# Changing a minibinder against a TonB C-terminal domain-containing protein

The target is a TonB C-terminal domain-containing protein from Lentisphaerota, possibly just one domain of it.

Target sequence: MKKYIITFAFLLALSLQAETYKEFLARFIPNKEIALPRAKNPKIRLEKIENEKIENITVIFYKRDGSIEQEITATKATISDLGNGKAELLLFDALIVATDEKGQNRKTTANQMSFKYEYQPVIIH

The binder is a 90-residue miniprotein with this starting sequence: KKVFKWLSNVDEMEAKFNGIIVEVEGKKVTVTLDKPIIYENEEVDEIVVDLDDLSEEQPTKAAEFKVGSTVVVTLGSDGRYYLEISEKEQ

The site consists mostly of strands, centred on target residues Asn105 to Lys116, with Phe61 and Asp93 nearby. All structures and binding outcomes here come from computation, not laboratory measurement. Every change is made in the binder, and each mutant is built on and compared with the best design so far.

## Val10Arg, Met13Lys and Asn41Met

Loop residue Val10 and strand residue Met13 both touch target Phe61, and Met13 also reaches target Ile72, Met113 and Phe115. Asn41, in another loop, hydrogen-bonds to the target backbone at Asn105 and Lys107. What happens when all three change?

Predicted affinity falls, and the mutant is dropped. Arg10 finds no steady partner, Lys13 loses target Ile72, and Met41 keeps only its backbone's hydrogen bonding. Charge on a hydrophobic patch and lost hydrogen bonds are both plausible causes.

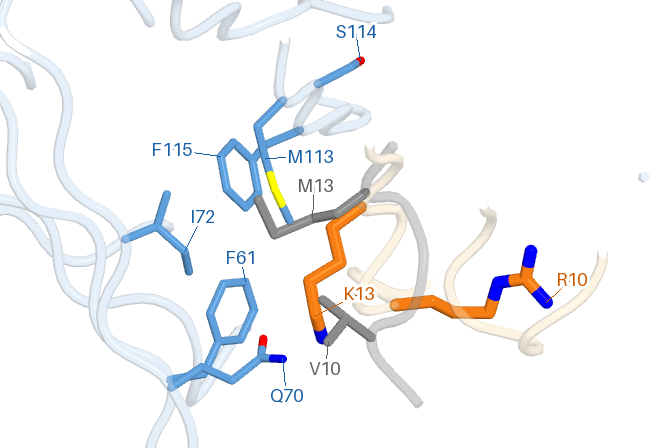
Met13Lys and Val10Arg near target Phe61, Ile72, Met113 and Phe115, with old side chains gray, new ones orange and target residues blue. Each close-up shows one of several predicted models, with close polar atoms joined by dashes; some don't hold up in repeat predictions, and the text doesn't count them.

## Glu14Ser, Phe17Leu and Asn41Glu

Strand residue Glu14 pairs backbones with target Ser114, Phe17 rests on target Ala110, and Asn41 bonds to target Asn105 and Lys107. How does this combination fare?

The modelled interaction gets much weaker, so the starting design stays. Ser14 and Leu17 keep the same partners, Glu41 loses the bond to target Asn105, and binder Ile37 gains contact with target Thr109. The missing ring or bond may matter, but neither is tested alone here.

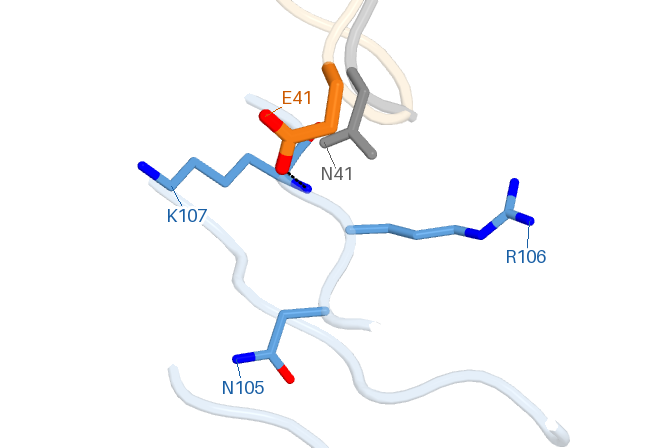
Asn41Glu beside target Asn105, Arg106 and Lys107.

## Glu12Asp

Loop residue Glu12 hydrogen-bonds backbone to backbone with target Lys116. Does a shorter acid make a difference?

The change is predicted to be tolerated, without gain, and is not kept. Asp12 preserves the bond, which needs no particular side chain, and also leans against target Lys116.

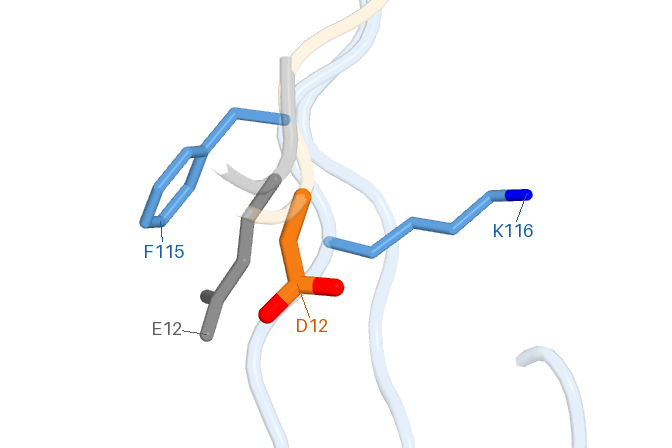
Asp replacing Glu12, with target Phe115 and Lys116.

## Asn18His

Strand residue Asn18 touches target Asn111 and bonds to it through its own backbone. What does histidine do here?

Predicted affinity holds steady, and Asn18 stays. His18 makes the same contacts, so its ring apparently adds little.

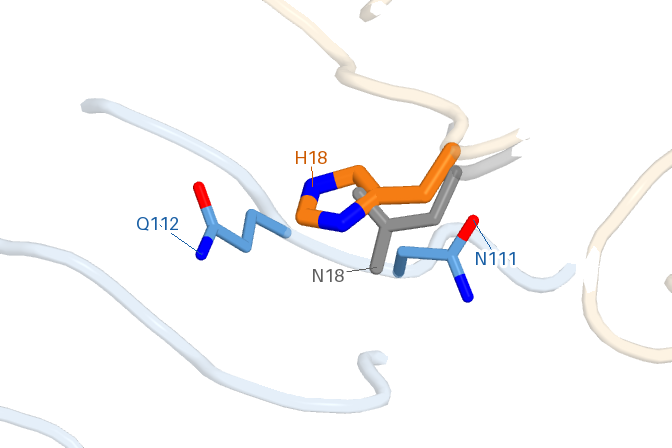
Asn18His next to target Asn111 and Gln112.

## Glu12Leu

Glu12 offers target Lys116 a backbone bond. What if the position turns hydrophobic?

The modelled interaction is about as strong as before, and the change is set aside. Leu12 gives up the bond but touches target Ala39 and Phe115, while binder Asp11 forms a salt bridge with target Lys40. Gains and losses may cancel.

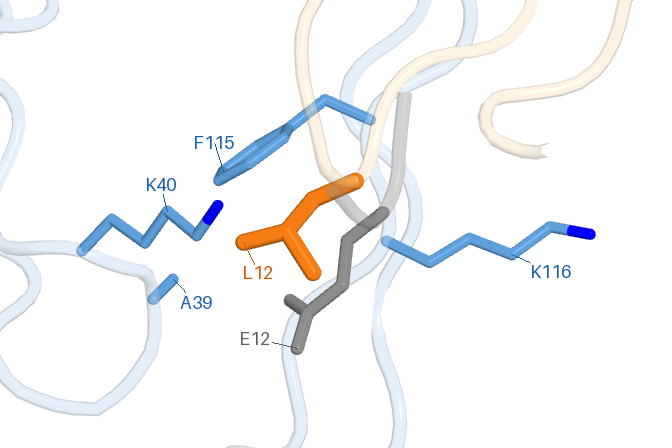
Glu12Leu among target Ala39, Lys40, Phe115 and Lys116.

## Glu12Phe

How does an aromatic ring compare with Glu12, the backbone partner of target Lys116?

Predicted binding is essentially unchanged, so Glu12 remains. Phe12 keeps the bond and lies against target Ala39, Phe61 and Lys116. Extra contact evidently need not bring a benefit.

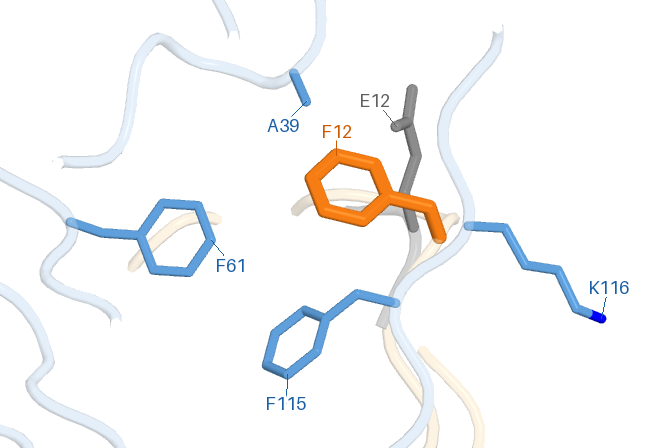
Glu12Phe with target Ala39, Phe61, Phe115 and Lys116.

## Glu12Leu, Glu14Thr and Glu40Arg

Glu12 and Glu14 pair backbones with target Lys116 and Ser114. Loop residue Glu40 touches target Arg106 and bonds through its backbone to target Lys107 and Thr108. What follows from replacing all three acids?

The combination is predicted to impair binding and is discarded. Leu12 trades its bond for contact with target Lys40 and Phe115, and Thr14 keeps its pairing. Arg40 retains its bonds but brings positive charge close to target Arg106. Since Glu12Leu alone is tolerated, repulsion is a reasonable suspect, though unproven.

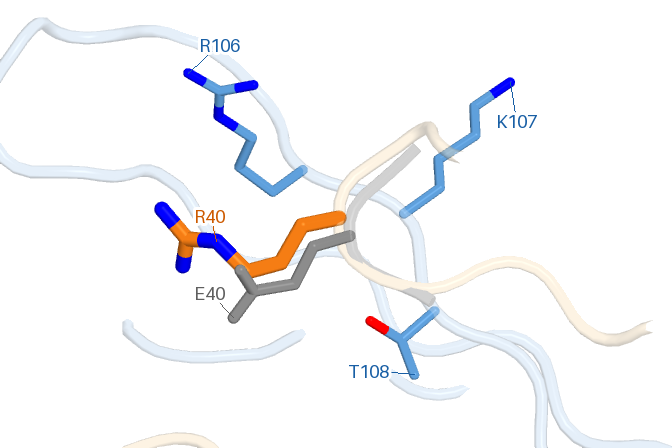
Glu40Arg alongside target Arg106, Lys107 and Thr108.

## Ala15Leu

Strand residue Ala15 only grazes target Ala110, Gln112 and Met113. What does a larger side chain do?

Predicted affinity rises, and this mutant becomes the best design so far. Leu15 settles against target Ile96, Ala110 and Met113, probably filling hydrophobic space that alanine leaves empty.

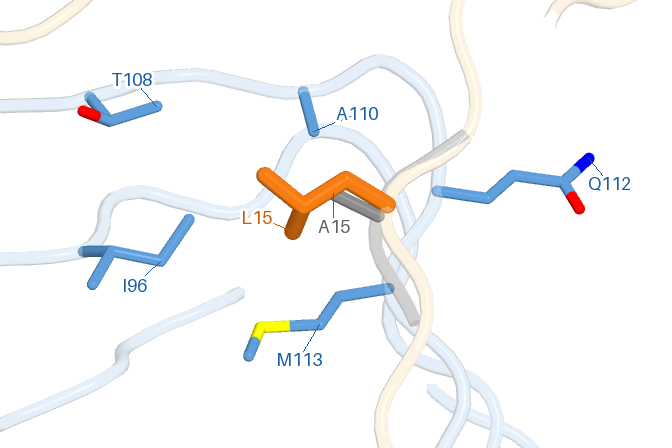
Ala15Leu amid target Ile96, Thr108, Ala110, Gln112 and Met113.

## Glu14Ser

Glu14 still pairs backbones with target Ser114. What does serine do here on its own?

It is predicted to be tolerated, but is not adopted. The pairing survives, and binder Trp6 picks up contact with target Met113. This suggests that the earlier large loss owes more to Phe17Leu, Asn41Glu or the combination.

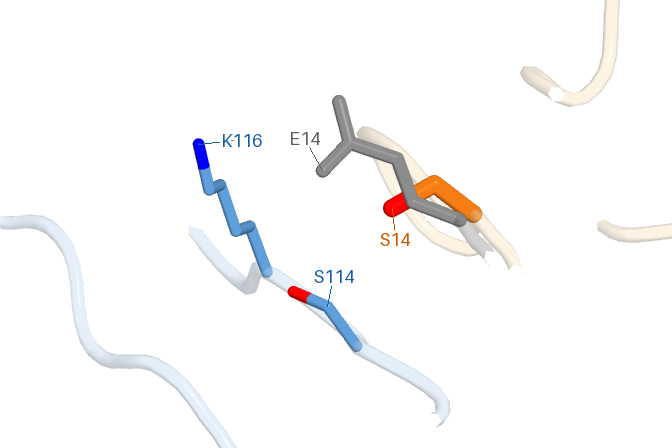
Glu14Ser opposite target Ser114 and Lys116.

## Phe17Gln

Strand residue Phe17 lies on target Ala110. How does a polar amide compare?

The change is predicted to be severely damaging, and Phe17 stays. The complex cannot be modelled with confidence, so no new contacts can be described. The ring may anchor the interface or support the binder's fold. If Phe17Leu contributes to the earlier loss, hydrophobicity alone may be insufficient.

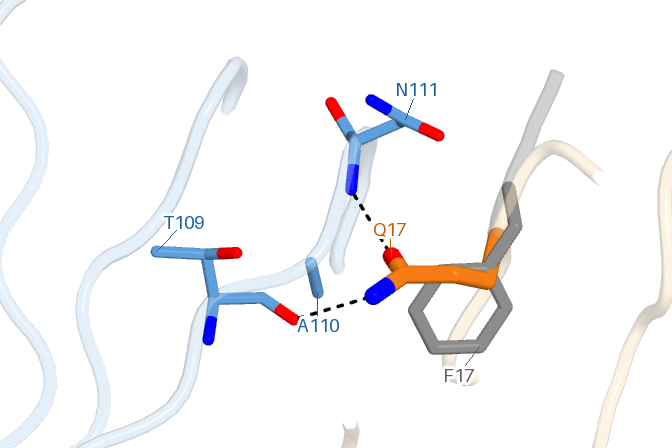
Position 17, changed from Phe to Gln, with target Thr109, Ala110 and Asn111.

## Tyr39Phe

Tyr39, on a second binder strand, touches target Thr108. Does its hydroxyl matter?

Predicted affinity barely moves, and tyrosine is retained. Phe39 touches the same residue, suggesting that the ring suffices.

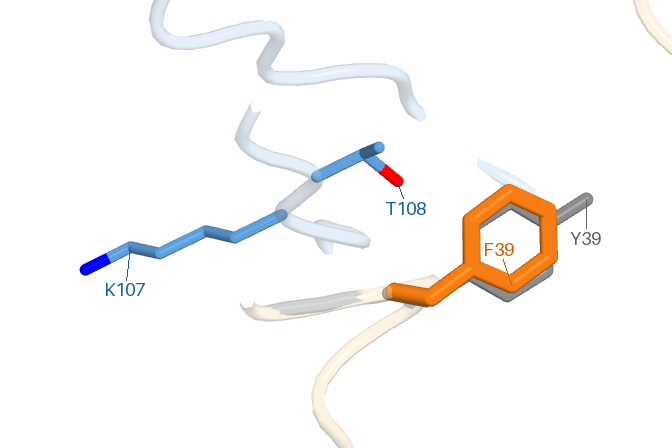
Tyr39Phe near target Lys107 and Thr108.

## Glu40Gln

In the best design so far, Glu40 forms a salt bridge with target Arg106 alongside its backbone bonds. What if its charge is removed?

The modelled interaction is no stronger or weaker, and the change is left behind. Gln40 loses target Arg106 but still bonds to target Lys107 and Thr108, so the salt bridge appears dispensable.

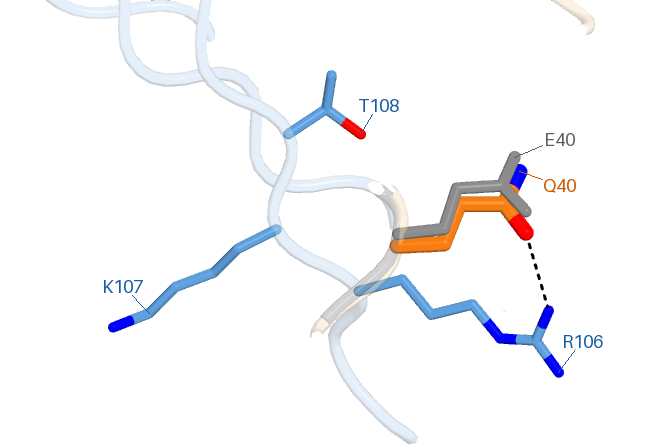
Glu40Gln with target Arg106, Lys107 and Thr108.

## Glu40Asp

What if Glu40, the partner of target Arg106, is shortened but stays charged?

This is predicted to be neutral, and Glu40 remains. Asp40 keeps the salt bridge and backbone bonds, with less packing on target Arg106. Side-chain length seems unimportant here.

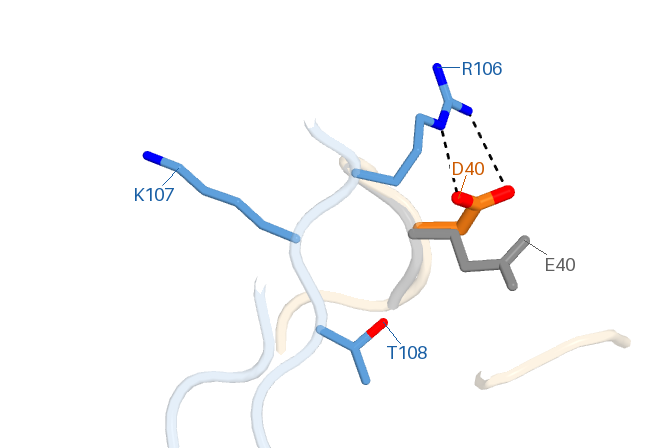
Glu40Asp facing target Arg106, Lys107 and Thr108.

## Asp11Glu

Loop residue Asp11 has no lasting contact with the target. Does extra reach matter?

Predicted affinity stays level, so the change is not carried forward. Glu11 forms a salt bridge with target Lys86 and a backbone bond with target Lys116, but also approaches target Glu118. That repulsion may offset the gains.

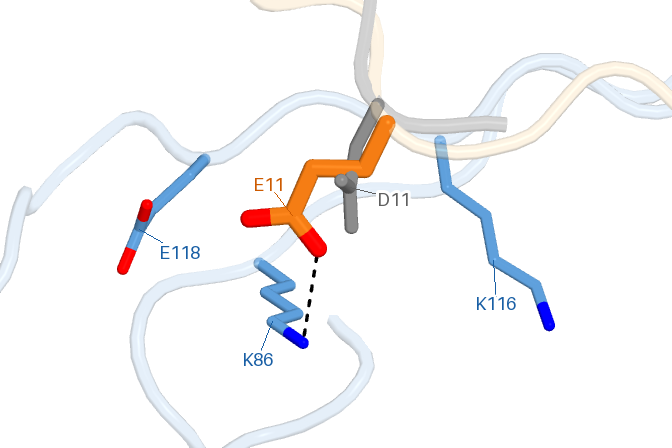
Asp11Glu with target Lys86, Lys116 and Glu118.

## Ile37Gln

Strand residue Ile37 just brushes target Thr109. What does a polar replacement do?

The modelled interaction gets stronger, and Gln37 joins Leu15 in the best design so far. It packs against target Thr109 and Ala110, hydrogen-bonding to the former and to the latter's backbone. Binder Asp34 also gains a bond to target Asn111. An amide probably suits these polar groups, which isoleucine's side chain cannot bond with.

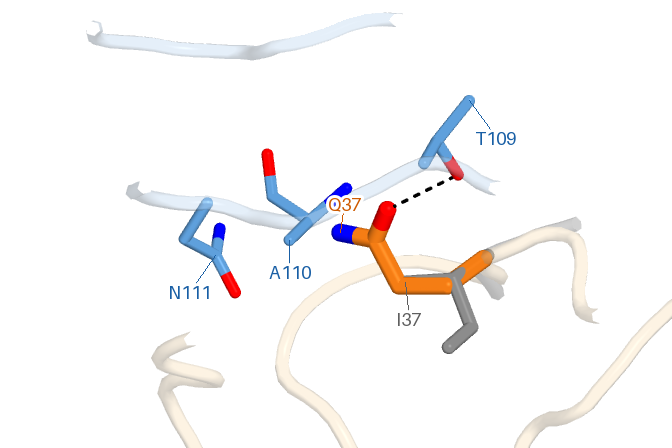
Ile37Gln beside target Thr109, Ala110 and Asn111.

## Glu14Ser, Lys16Ile and Gly76Leu

Glu14 pairs with target Ser114. Strand residue Lys16 pairs backbones with target Asn111 and Gln112 and touches the latter. Gly76, on another strand, makes no steady target contact. How do these changes fare together?

They are predicted to improve binding, and all are kept. The three positions retain their previous contact patterns, and binder Trp6 loses contact with target Phe61, so contacts do not explain the gain. Isoleucine favors strands and replacing glycine can stiffen a fold, but no single change can be credited.

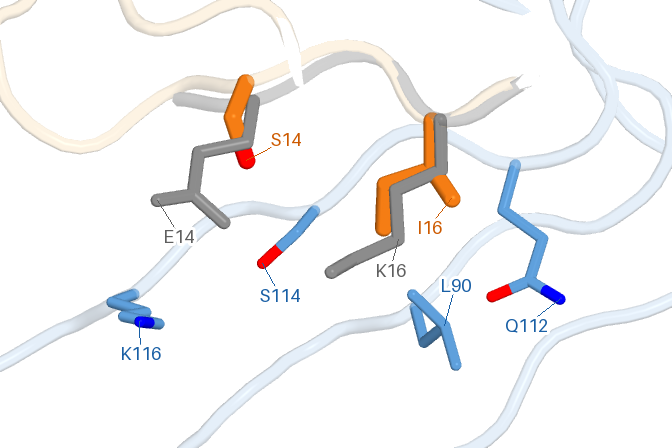
Lys16Ile and Glu14Ser with target Leu90, Gln112, Ser114 and Lys116.

## The resulting design

The best design overall carries Glu14Ser, Ala15Leu, Lys16Ile, Ile37Gln and Gly76Leu. Its interface is modelled with confidence, and its predicted binding is far stronger than the starting design's.

Final sequence: KKVFKWLSNVDEMSLIFNGIIVEVEGKKVTVTLDKPQIYENEEVDEIVVDLDDLSEEQPTKAAEFKVGSTVVVTLLSDGRYYLEISEKEQ

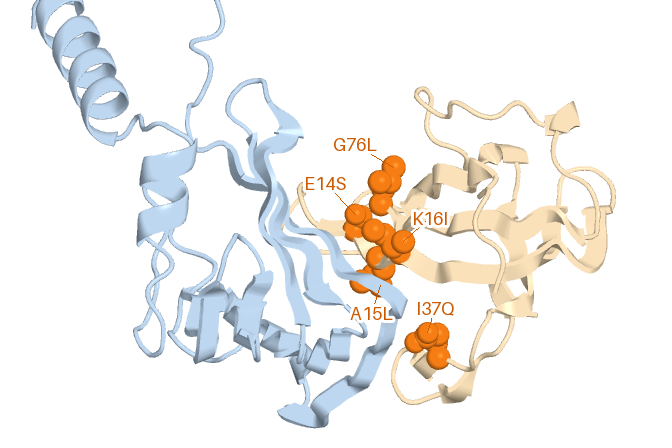
The whole final complex, with the target pale blue, the binder pale orange and side chains that differ from the start as orange spheres.

## What this target wants from a binder

The predictions favor backbone pairing along the target's Asn105 to Lys116 stretch, supplied by binder positions 12, 14, 16, 18, 38, 40 and 41. Side chains at 12, 14 and 18 have considerable freedom.

They favor leucine at binder position 15, against target Ala110 and Met113, phenylalanine at 17, on target Ala110, and a hydrogen-bonding glutamine at 37, beside target Thr109. Hydrophobic Val10 and Met13 over target Phe61, and Asn41 at the target backbone, look worth keeping, although they are changed only in combinations. Ile16 and Leu76 are likewise supported only as part of a group. Binder position 40 accepts an acid or a neutral amide.

The predictions argue most clearly against glutamine at binder position 17 and, more tentatively, against positive charge at 10, 13 or 40. Extra contacts from binder positions 11 and 12 bring no predicted gain; the clearest gains come from strand positions where a side chain initially falls just short of the target.